Variants of an antibody Fv against SdhE

The target was the FAD assembly factor SdhE from Gammaproteobacteria: MSEPGPRLRWQCRRGMRELDELLQGFLERGYAQLDESQRLAFERLLGTQDNLLLEYLMGRSVPKDSGTADVVAKIRHAAHS

The starting Fv, numbered sequentially along each chain, was: VH: EVQLVESGAEVKKPGSSVKVSCKASGYTSSMYFNHWVRQAPGQGLEWMGGIVRGLEDSYYAQKFQGRVTITADESTSTAYMELSSLRSEDTAVYYCARSSFLLPFQIYVWGQGTTVTVSS VL: QSALTQPASVSGSLGQSVTISCTGTSSMFYYNNKFSWYQQHPGKAPNLMIYETPRMSGVSNRFSGSKSGNTASLTISGLQAEDEADYYCSSPYRFPLLVFGGGTKLTVL

Here is the predicted structure of the unmutated complex.
Amino acid sequence: MSEPGPRLRWQCRRGMRELDELLQGFLERGYAQLDESQRLAFERLLGTQDNLLLEYLMGRSVPKDSGTADVVAKIRHAAHS
Amino acid sequence: EVQLVESGAEVKKPGSSVKVSCKASGYTSSMYFNHWVRQAPGQGLEWMGGIVRGLEDSYYAQKFQGRVTITADESTSTAYMELSSLRSEDTAVYYCARSSFLLPFQIYVWGQGTTVTVSS
Amino acid sequence: QSALTQPASVSGSLGQSVTISCTGTSSMFYYNNKFSWYQQHPGKAPNLMIYETPRMSGVSNRFSGSKSGNTASLTISGLQAEDEADYYCSSPYRFPLLVFGGGTKLTVL
Repeated sequence: MSEPGPRLRWQCRRGMRELDELLQGFLERGYAQLDESQRLAFERLLGTQDNLLLEYLMGRSVPKDSGTADVVAKIRHAAHS
Repeated sequence: EVQLVESGAEVKKPGSSVKVSCKASGYTSSMYFNHWVRQAPGQGLEWMGGIVRGLEDSYYAQKFQGRVTITADESTSTAYMELSSLRSEDTAVYYCARSSFLLPFQIYVWGQGTTVTVSS
Repeated sequence: QSALTQPASVSGSLGQSVTISCTGTSSMFYYNNKFSWYQQHPGKAPNLMIYETPRMSGVSNRFSGSKSGNTASLTISGLQAEDEADYYCSSPYRFPLLVFGGGTKLTVL
């Protein structure tokens, strides 16, 4: 299983407490389980503006792209484990 | 233990550019966030932008987008900030500063500052 | 206009305590982040004084920080003449961008 690289670790430190907890927790508990297409979807998700990203990860909105929506579900699941 | 030494003071004419250097000495990690912060006479601190050393990603405050370029040279442990289309209101002290990769919003070391004066 | 609002000045007498506030605007509603505090004496670079949390080794225990909602507070107890300086709060604005407050001049009477 792959470890997240330094660019990804950088992109997961947003400076918002809720986002940092969700994203860094996912790096520790869920990232290694992603296949290659899911890793690419996660990288695309990290391009989302922080306010919208928080809405996705708090479950207040769902991304239209199914790949990123599936990754959001995995991040939310990892937060509740 | 890390020290940041900036290039010397500059006097510039309106419309020109300035490039300030910031050389690090002492122990340094392979990755860190280098910041540029300016302070006009009698005014507060203003964050301009920064570069993530090791990733080469540069970031800019919206006010400076398009006029500022921040780069680094790994071989000399030197970061650079270039500000173009200078105006009199760009007269300020320009600080380089550093935060760790893991704590990017806590600036723990500052350069001595470079005074840039823009006058006709 | 800074997204972090500080009073322009505060004052206190030697030996007393003062508190400097730093409040985020409504546009920072989503930022519930740690605030950092910097001290700047005239002609000098700023110096990091406080992280959000219990004091670090080597930081004077006369300086303490606290936070409630979008307002951070720096409290300086046992005021000394050397505490006379400008104080700036800082917080992330949008990853990885920072913002500084407008600054507070502390006068020791």

All structures and binding outcomes here were computed rather than measured.

The first mutant combined light-chain N33G in CDR-L1 with light-chain F95Y in CDR-L3, and predicted binding diminished. The edits removed a polar side chain and added a hydroxyl to an aromatic ring. Neither the start nor the mutant could be placed reliably on SdhE, so contacts could not explain the drop. The start remained the parent sequence, meaning the best design so far, on which the next mutant was built.

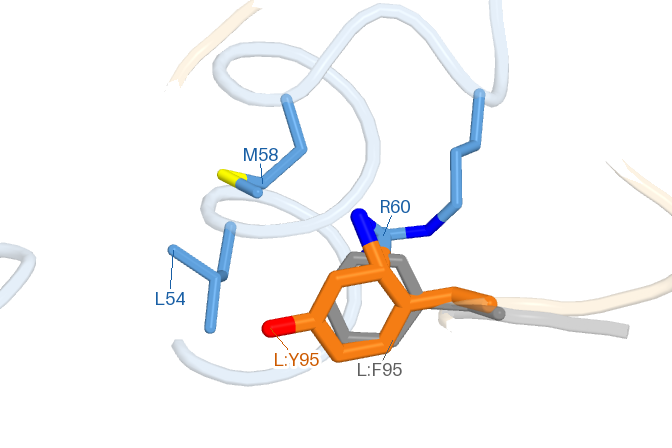
Light-chain F95Y is overlaid near target Leu54, Met58 and Arg60, with the old side chain gray, the new one orange and target residues blue. Here and below, any dashes link polar atoms that lie close in one sampled model; the text follows the consensus of the predictions, so the two can differ.

Applied to the parent sequence, heavy-chain P104E with light-chain N32Y was predicted to be detrimental. This put an acid in place of a rigid CDR-H3 proline and an aromatic ring into CDR-L1. The binding mode stayed uncertain, neither edit could be blamed individually, and both were dropped.

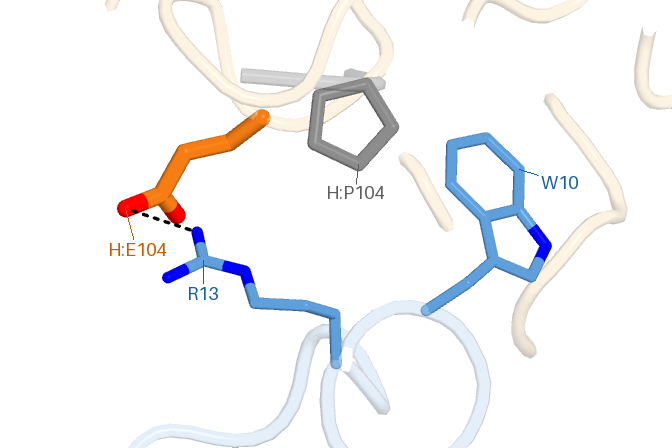
Heavy-chain P104E is shown with target Trp10 and Arg13.

The mutant with heavy-chain F105T and light-chain F95Y was expected to be less able to bind. Both CDR3 loops became more polar, again without a dependable placement. F95Y had now appeared in two discarded mutants, though never alone.

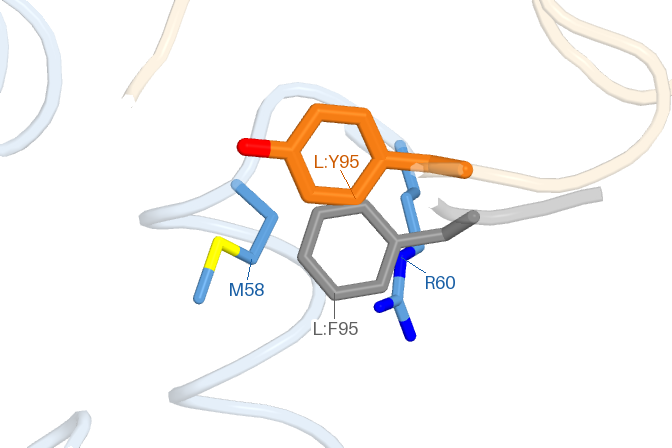
Light-chain F95Y is overlaid near target Met58 and Arg60.

With light-chain Y30G, modelled binding diminished. Trading a CDR-L1 tyrosine for glycine may have loosened the loop, but there were no trustworthy contacts to check that against.

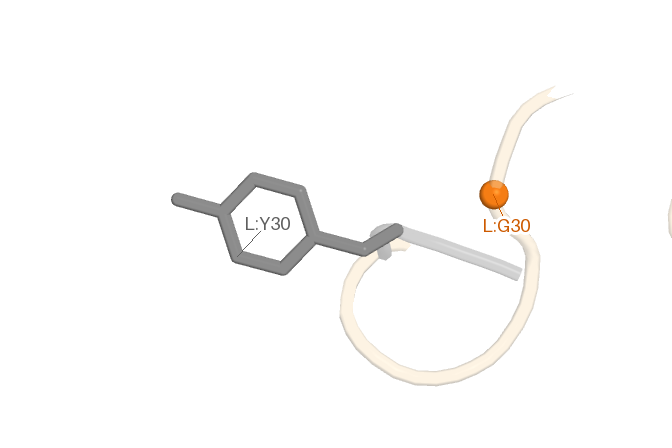
Light-chain Y30G is overlaid with no target residue close enough to draw.

Heavy-chain L103F together with light-chain F95I was predicted to hurt binding. CDR-H3 gained a ring while CDR-L3 lost one, with both sites staying hydrophobic. The complex was too uncertain to suggest a cause, and the parent sequence stood.

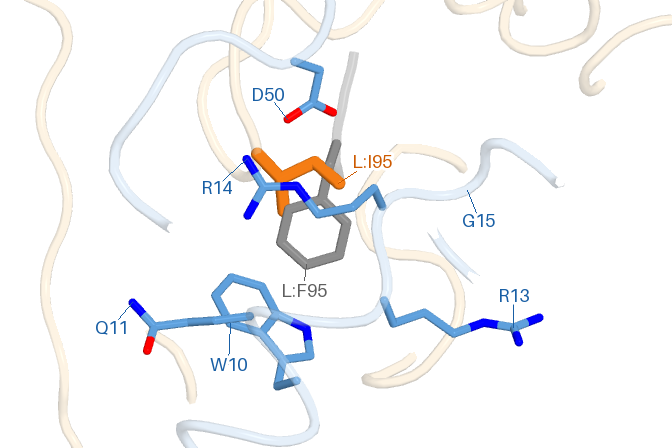
Light-chain F95I is shown among target Trp10, Gln11, Arg13, Arg14 and Asp50.

The light-chain Y30Q mutant was expected to bind less well and also had no settled position on the target. Since glutamine and glycine both fell short, the tyrosine ring itself may have been useful, beyond any effect of glycine on flexibility. Tyr30 stayed.

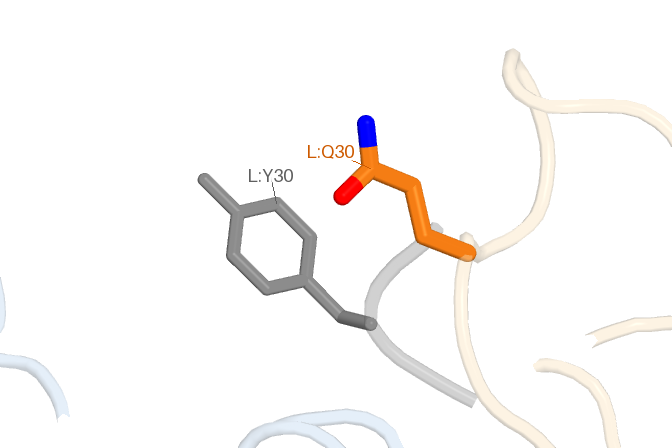
Light-chain Y30Q is overlaid without any nearby target residue.

With light-chain R94G, predicted binding was greatly enhanced. The Fv now took a well-defined position, with Gly94 in CDR-L3 only grazing target Asp50. Glycine offered so little contact that the gain probably came from removing the arginine or freeing the backbone. Neighbouring light-chain Phe95 lay against target Arg13 and Arg14, a region where another long cation could have been crowded or repelled. This mutant became the parent sequence.

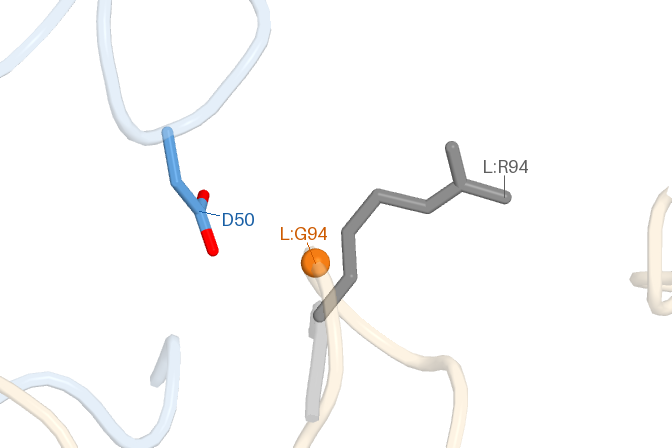
Light-chain R94G is shown beside target Asp50.

Applied to this new parent sequence, light-chain P96L was predicted to be severely detrimental. Pro96 in CDR-L3 had rested against target Trp10, and with leucine the Fv could no longer be placed reliably. Proline both restrains a loop and stacks well on an indole, and a flexible leucine probably could not replace those properties.

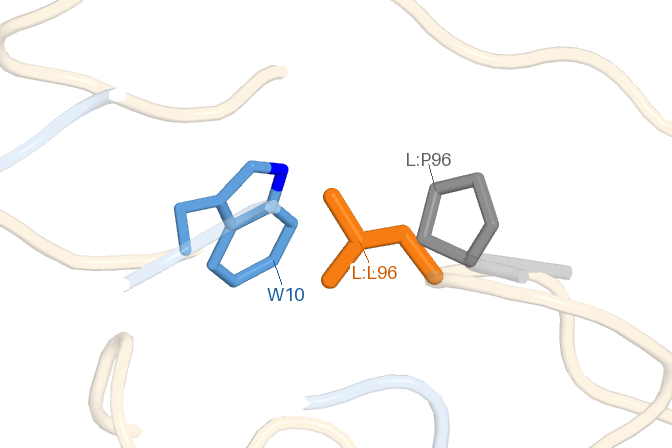
Light-chain P96L is overlaid beside target Trp10.

The light-chain F95D mutant was expected to be far less able to bind. Phe95 had contacted target Trp10, Gln11, Arg13 and Arg14, while its backbone hydrogen-bonded to target Asp50. An acid might look attractive near those arginines, but the defined binding mode vanished. The site likely needed the broad face of the ring, and Asp50 may have repelled a second carboxylate.

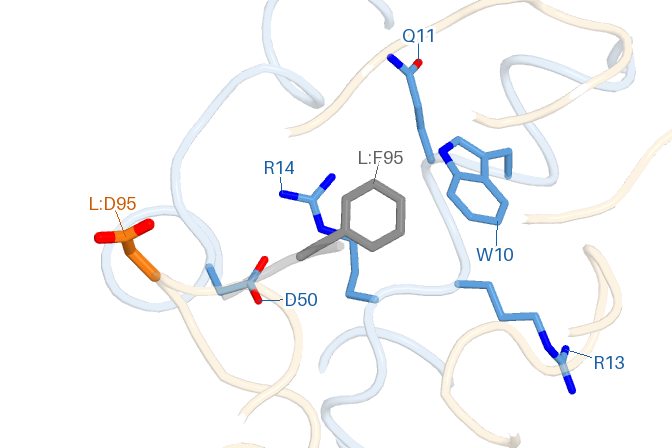
Light-chain F95D is overlaid among target Trp10, Gln11, Arg13, Arg14 and Asp50.

With heavy-chain D57Y, computed binding fell sharply. Asp57 in CDR-H2 had formed a salt bridge with target Arg7, whereas the mutant had no dependable placement. Losing the charge was a plausible cause, although the added bulk could also have mattered.

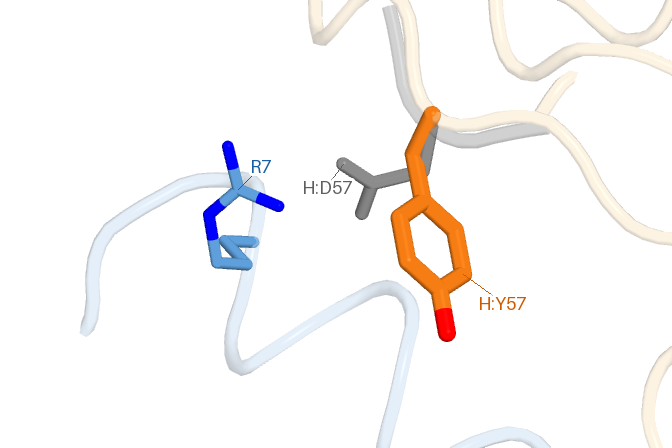
Heavy-chain D57Y is overlaid next to target Arg7.

Heavy-chain F33R combined with light-chain Y31L was predicted to be very damaging. Phe33 in CDR-H1 had lain against target Trp10, while Tyr31 in CDR-L1 had covered target Gly15 and Met16 and hydrogen-bonded to Asp50. No convincing complex remained. Arginine seemed a poor match for an arginine-rich surface, but either edit could have been responsible.

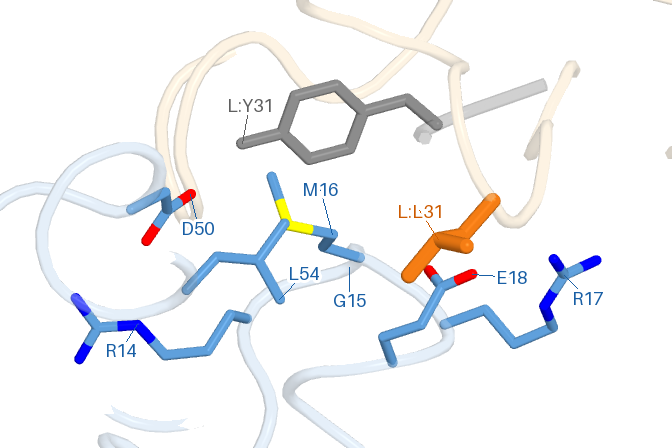
Light-chain Y31L is overlaid near target Gly15, Met16, Asp50 and Leu54.

The light-chain Y31F mutant was expected to be about as able to bind as the parent sequence. Phenylalanine lacked the hydroxyl that had reached target Asp50, and it made no consistent target contact. Elsewhere, heavy-chain Phe101 picked up target Arg9, heavy-chain Pro104 picked up target Arg13, and light-chain Asn32 formed a backbone-to-backbone hydrogen bond with target Arg17. These may have offset the loss. The edit was not carried forward.

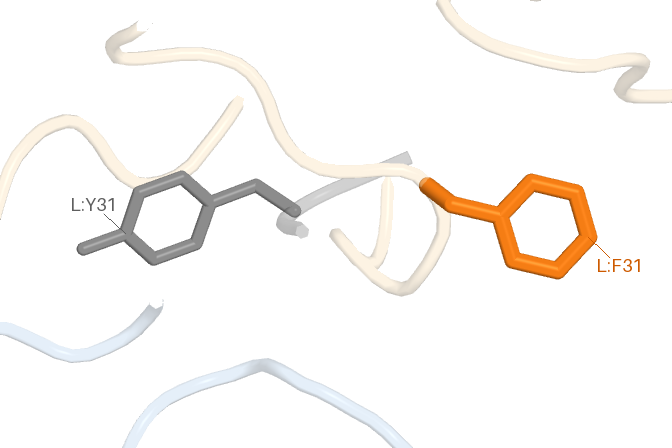
Light-chain Y31F is overlaid with no target residue within drawing range.

With heavy-chain F101Y and F105D, both in CDR-H3, predicted binding was greatly diminished. Phe101 had sat against target Pro6 and Trp10, and Phe105 against target Arg14 and Gly15, but the mutant's placement was uncertain. As with light-chain F95D, an acid replaced a ring beside an arginine, which may have cost useful packing. The hydroxyl added at position 101 could not be ruled out, however.

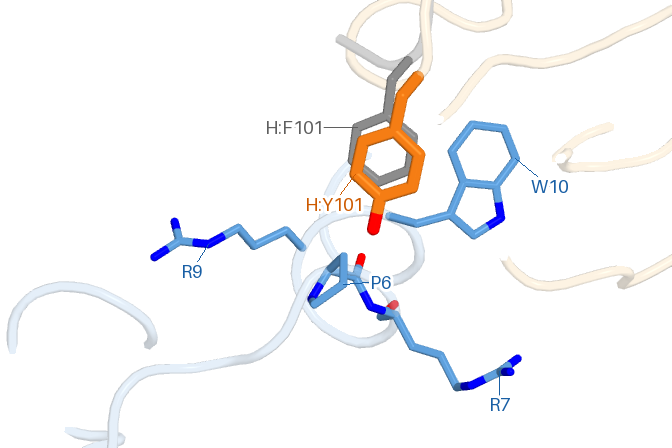
Heavy-chain F101Y is overlaid near target Pro6, Arg7, Arg9 and Trp10.

Applied alone, light-chain N32Y was predicted to be beneficial. Asn32 had made no lasting contact in the parent sequence, while tyrosine lay over target Gly15 and Met16 and hydrogen-bonded to Asp50. Glycine leaves the backbone exposed, which probably suited a flat ring with a polar tip. The same edit had fared worse alongside heavy-chain P104E and before light-chain R94G, so its partner or the background likely mattered. This time it joined the parent sequence.

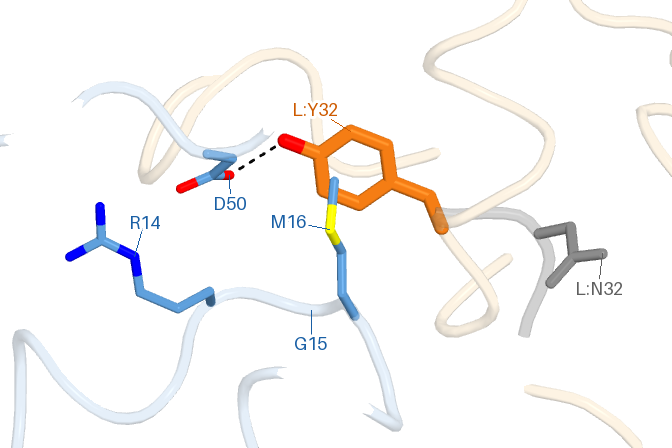
Light-chain N32Y is overlaid near target Arg14, Gly15, Met16 and Asp50.

The mutant with heavy-chain D57E and light-chain N33D was expected to be better able to bind. Glu57 kept the salt bridge to target Arg7 and, being one methylene longer, also lay against that residue. Asp33 kept the backbone-to-backbone hydrogen bond with target Gly15 and the packing against Arg17, but lost a hydrogen bond to the Arg17 backbone and sat near the like charge of target Asp20. Light-chain Met28 also gained contact with target Asn51. Glu57 looked the likelier source of the gain, though neither edit was tested alone. Both entered the parent sequence.

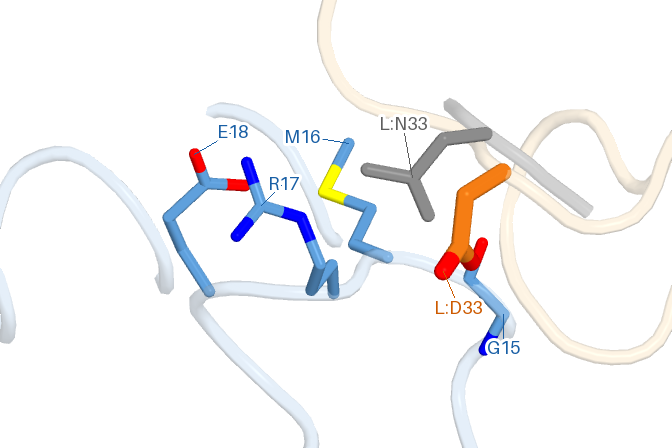
Light-chain N33D is shown with target Gly15, Met16, Arg17 and Glu18.

With heavy-chain F33M and L55Y, modelled binding dropped steeply. Met33 only brushed target Trp10, where phenylalanine had packed against it. Leu55 in CDR-H2 had spanned target Pro6, Arg7 and Trp10, whereas tyrosine engaged only Arg7, adding a hydrogen bond to its backbone. Heavy-chain Tyr59 also traded its hydrogen bond to Trp10 for packing. Together the edits appeared to loosen the enclosure around the tryptophan, and both were dropped.

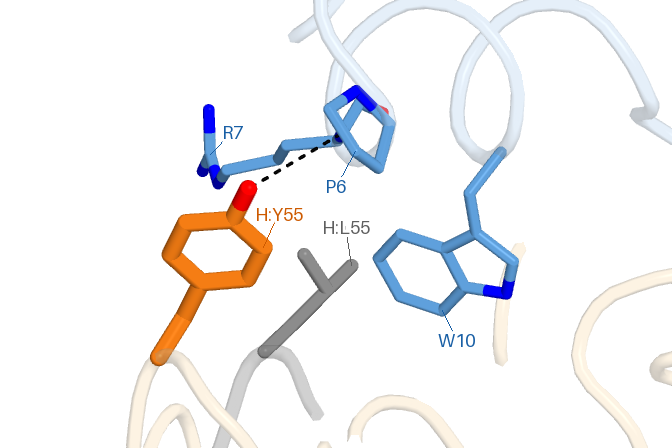
Heavy-chain L55Y is shown with target Pro6, Arg7 and Trp10.

Heavy-chain V52D was predicted to be strongly detrimental. Val52 in CDR-H2 had touched target Trp10, while aspartate instead formed a salt bridge with target Arg7. The Fv shifted, so that heavy-chain Leu55 lost target Pro6 and Trp10 and heavy-chain Glu57 lost its packing against Arg7. The new charge pair apparently could not repay the lost nonpolar contact.

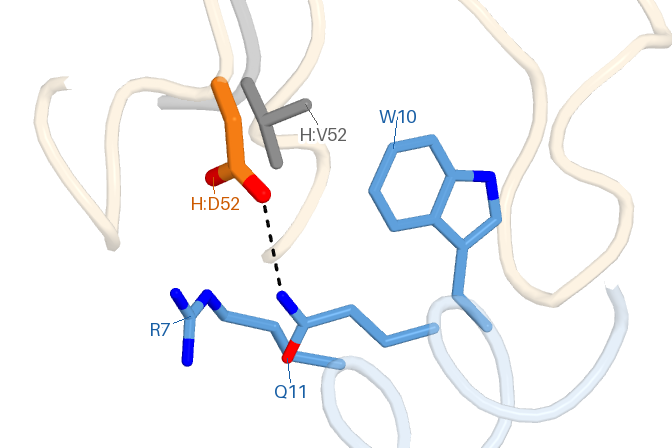
Heavy-chain V52D is overlaid near target Arg7, Trp10 and Gln11.

The best design overall carried light-chain R94G, N32Y and N33D plus heavy-chain D57E. It had a confidently modelled interface and was predicted to bind far better than the start.

Its sequence was: VH: EVQLVESGAEVKKPGSSVKVSCKASGYTSSMYFNHWVRQAPGQGLEWMGGIVRGLEESYYAQKFQGRVTITADESTSTAYMELSSLRSEDTAVYYCARSSFLLPFQIYVWGQGTTVTVSS VL: QSALTQPASVSGSLGQSVTISCTGTSSMFYYYDKFSWYQQHPGKAPNLMIYETPRMSGVSNRFSGSKSGNTASLTISGLQAEDEADYYCSSPYGFPLLVFGGGTKLTVL

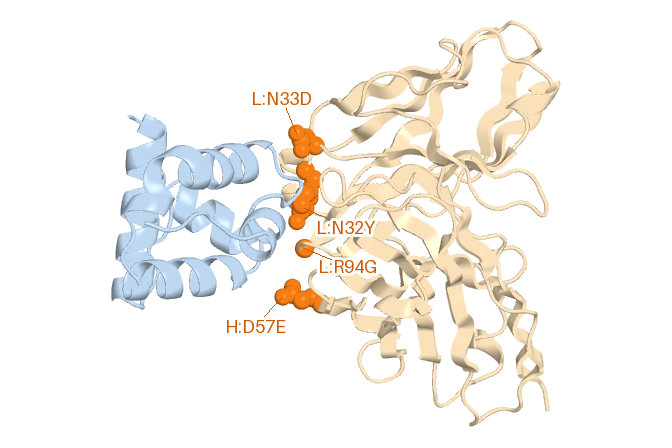
The whole final complex is shown with the target pale blue, the binder pale orange and the side chains that differ from the start as orange spheres.

The predictions favored a mostly nonpolar enclosure for target Trp10, built from both chains. It used aromatic rings at heavy-chain Phe33 and Phe101 and light-chain Phe95, aliphatic side chains at heavy-chain Val52 and Leu55, and prolines at heavy-chain 104 and light-chain 96, with a hydrogen bond from heavy-chain Tyr59. Beside it, they favored an acid at heavy-chain 57 for target Arg7, which was glutamate in the best design.

Over the target loop from Arg13 to Met16, the predictions favored aromatic rings at heavy-chain 105 and light-chain 31, 32 and 95, with Tyr32 also hydrogen-bonding to target Asp50. The hydroxyl of light-chain Tyr31 appeared dispensable where it was tested, and glycine was much preferred to arginine at light-chain 94. They argued against disturbing the Trp10 enclosure and against swapping packing residues for acids, even where a target arginine offered a salt bridge.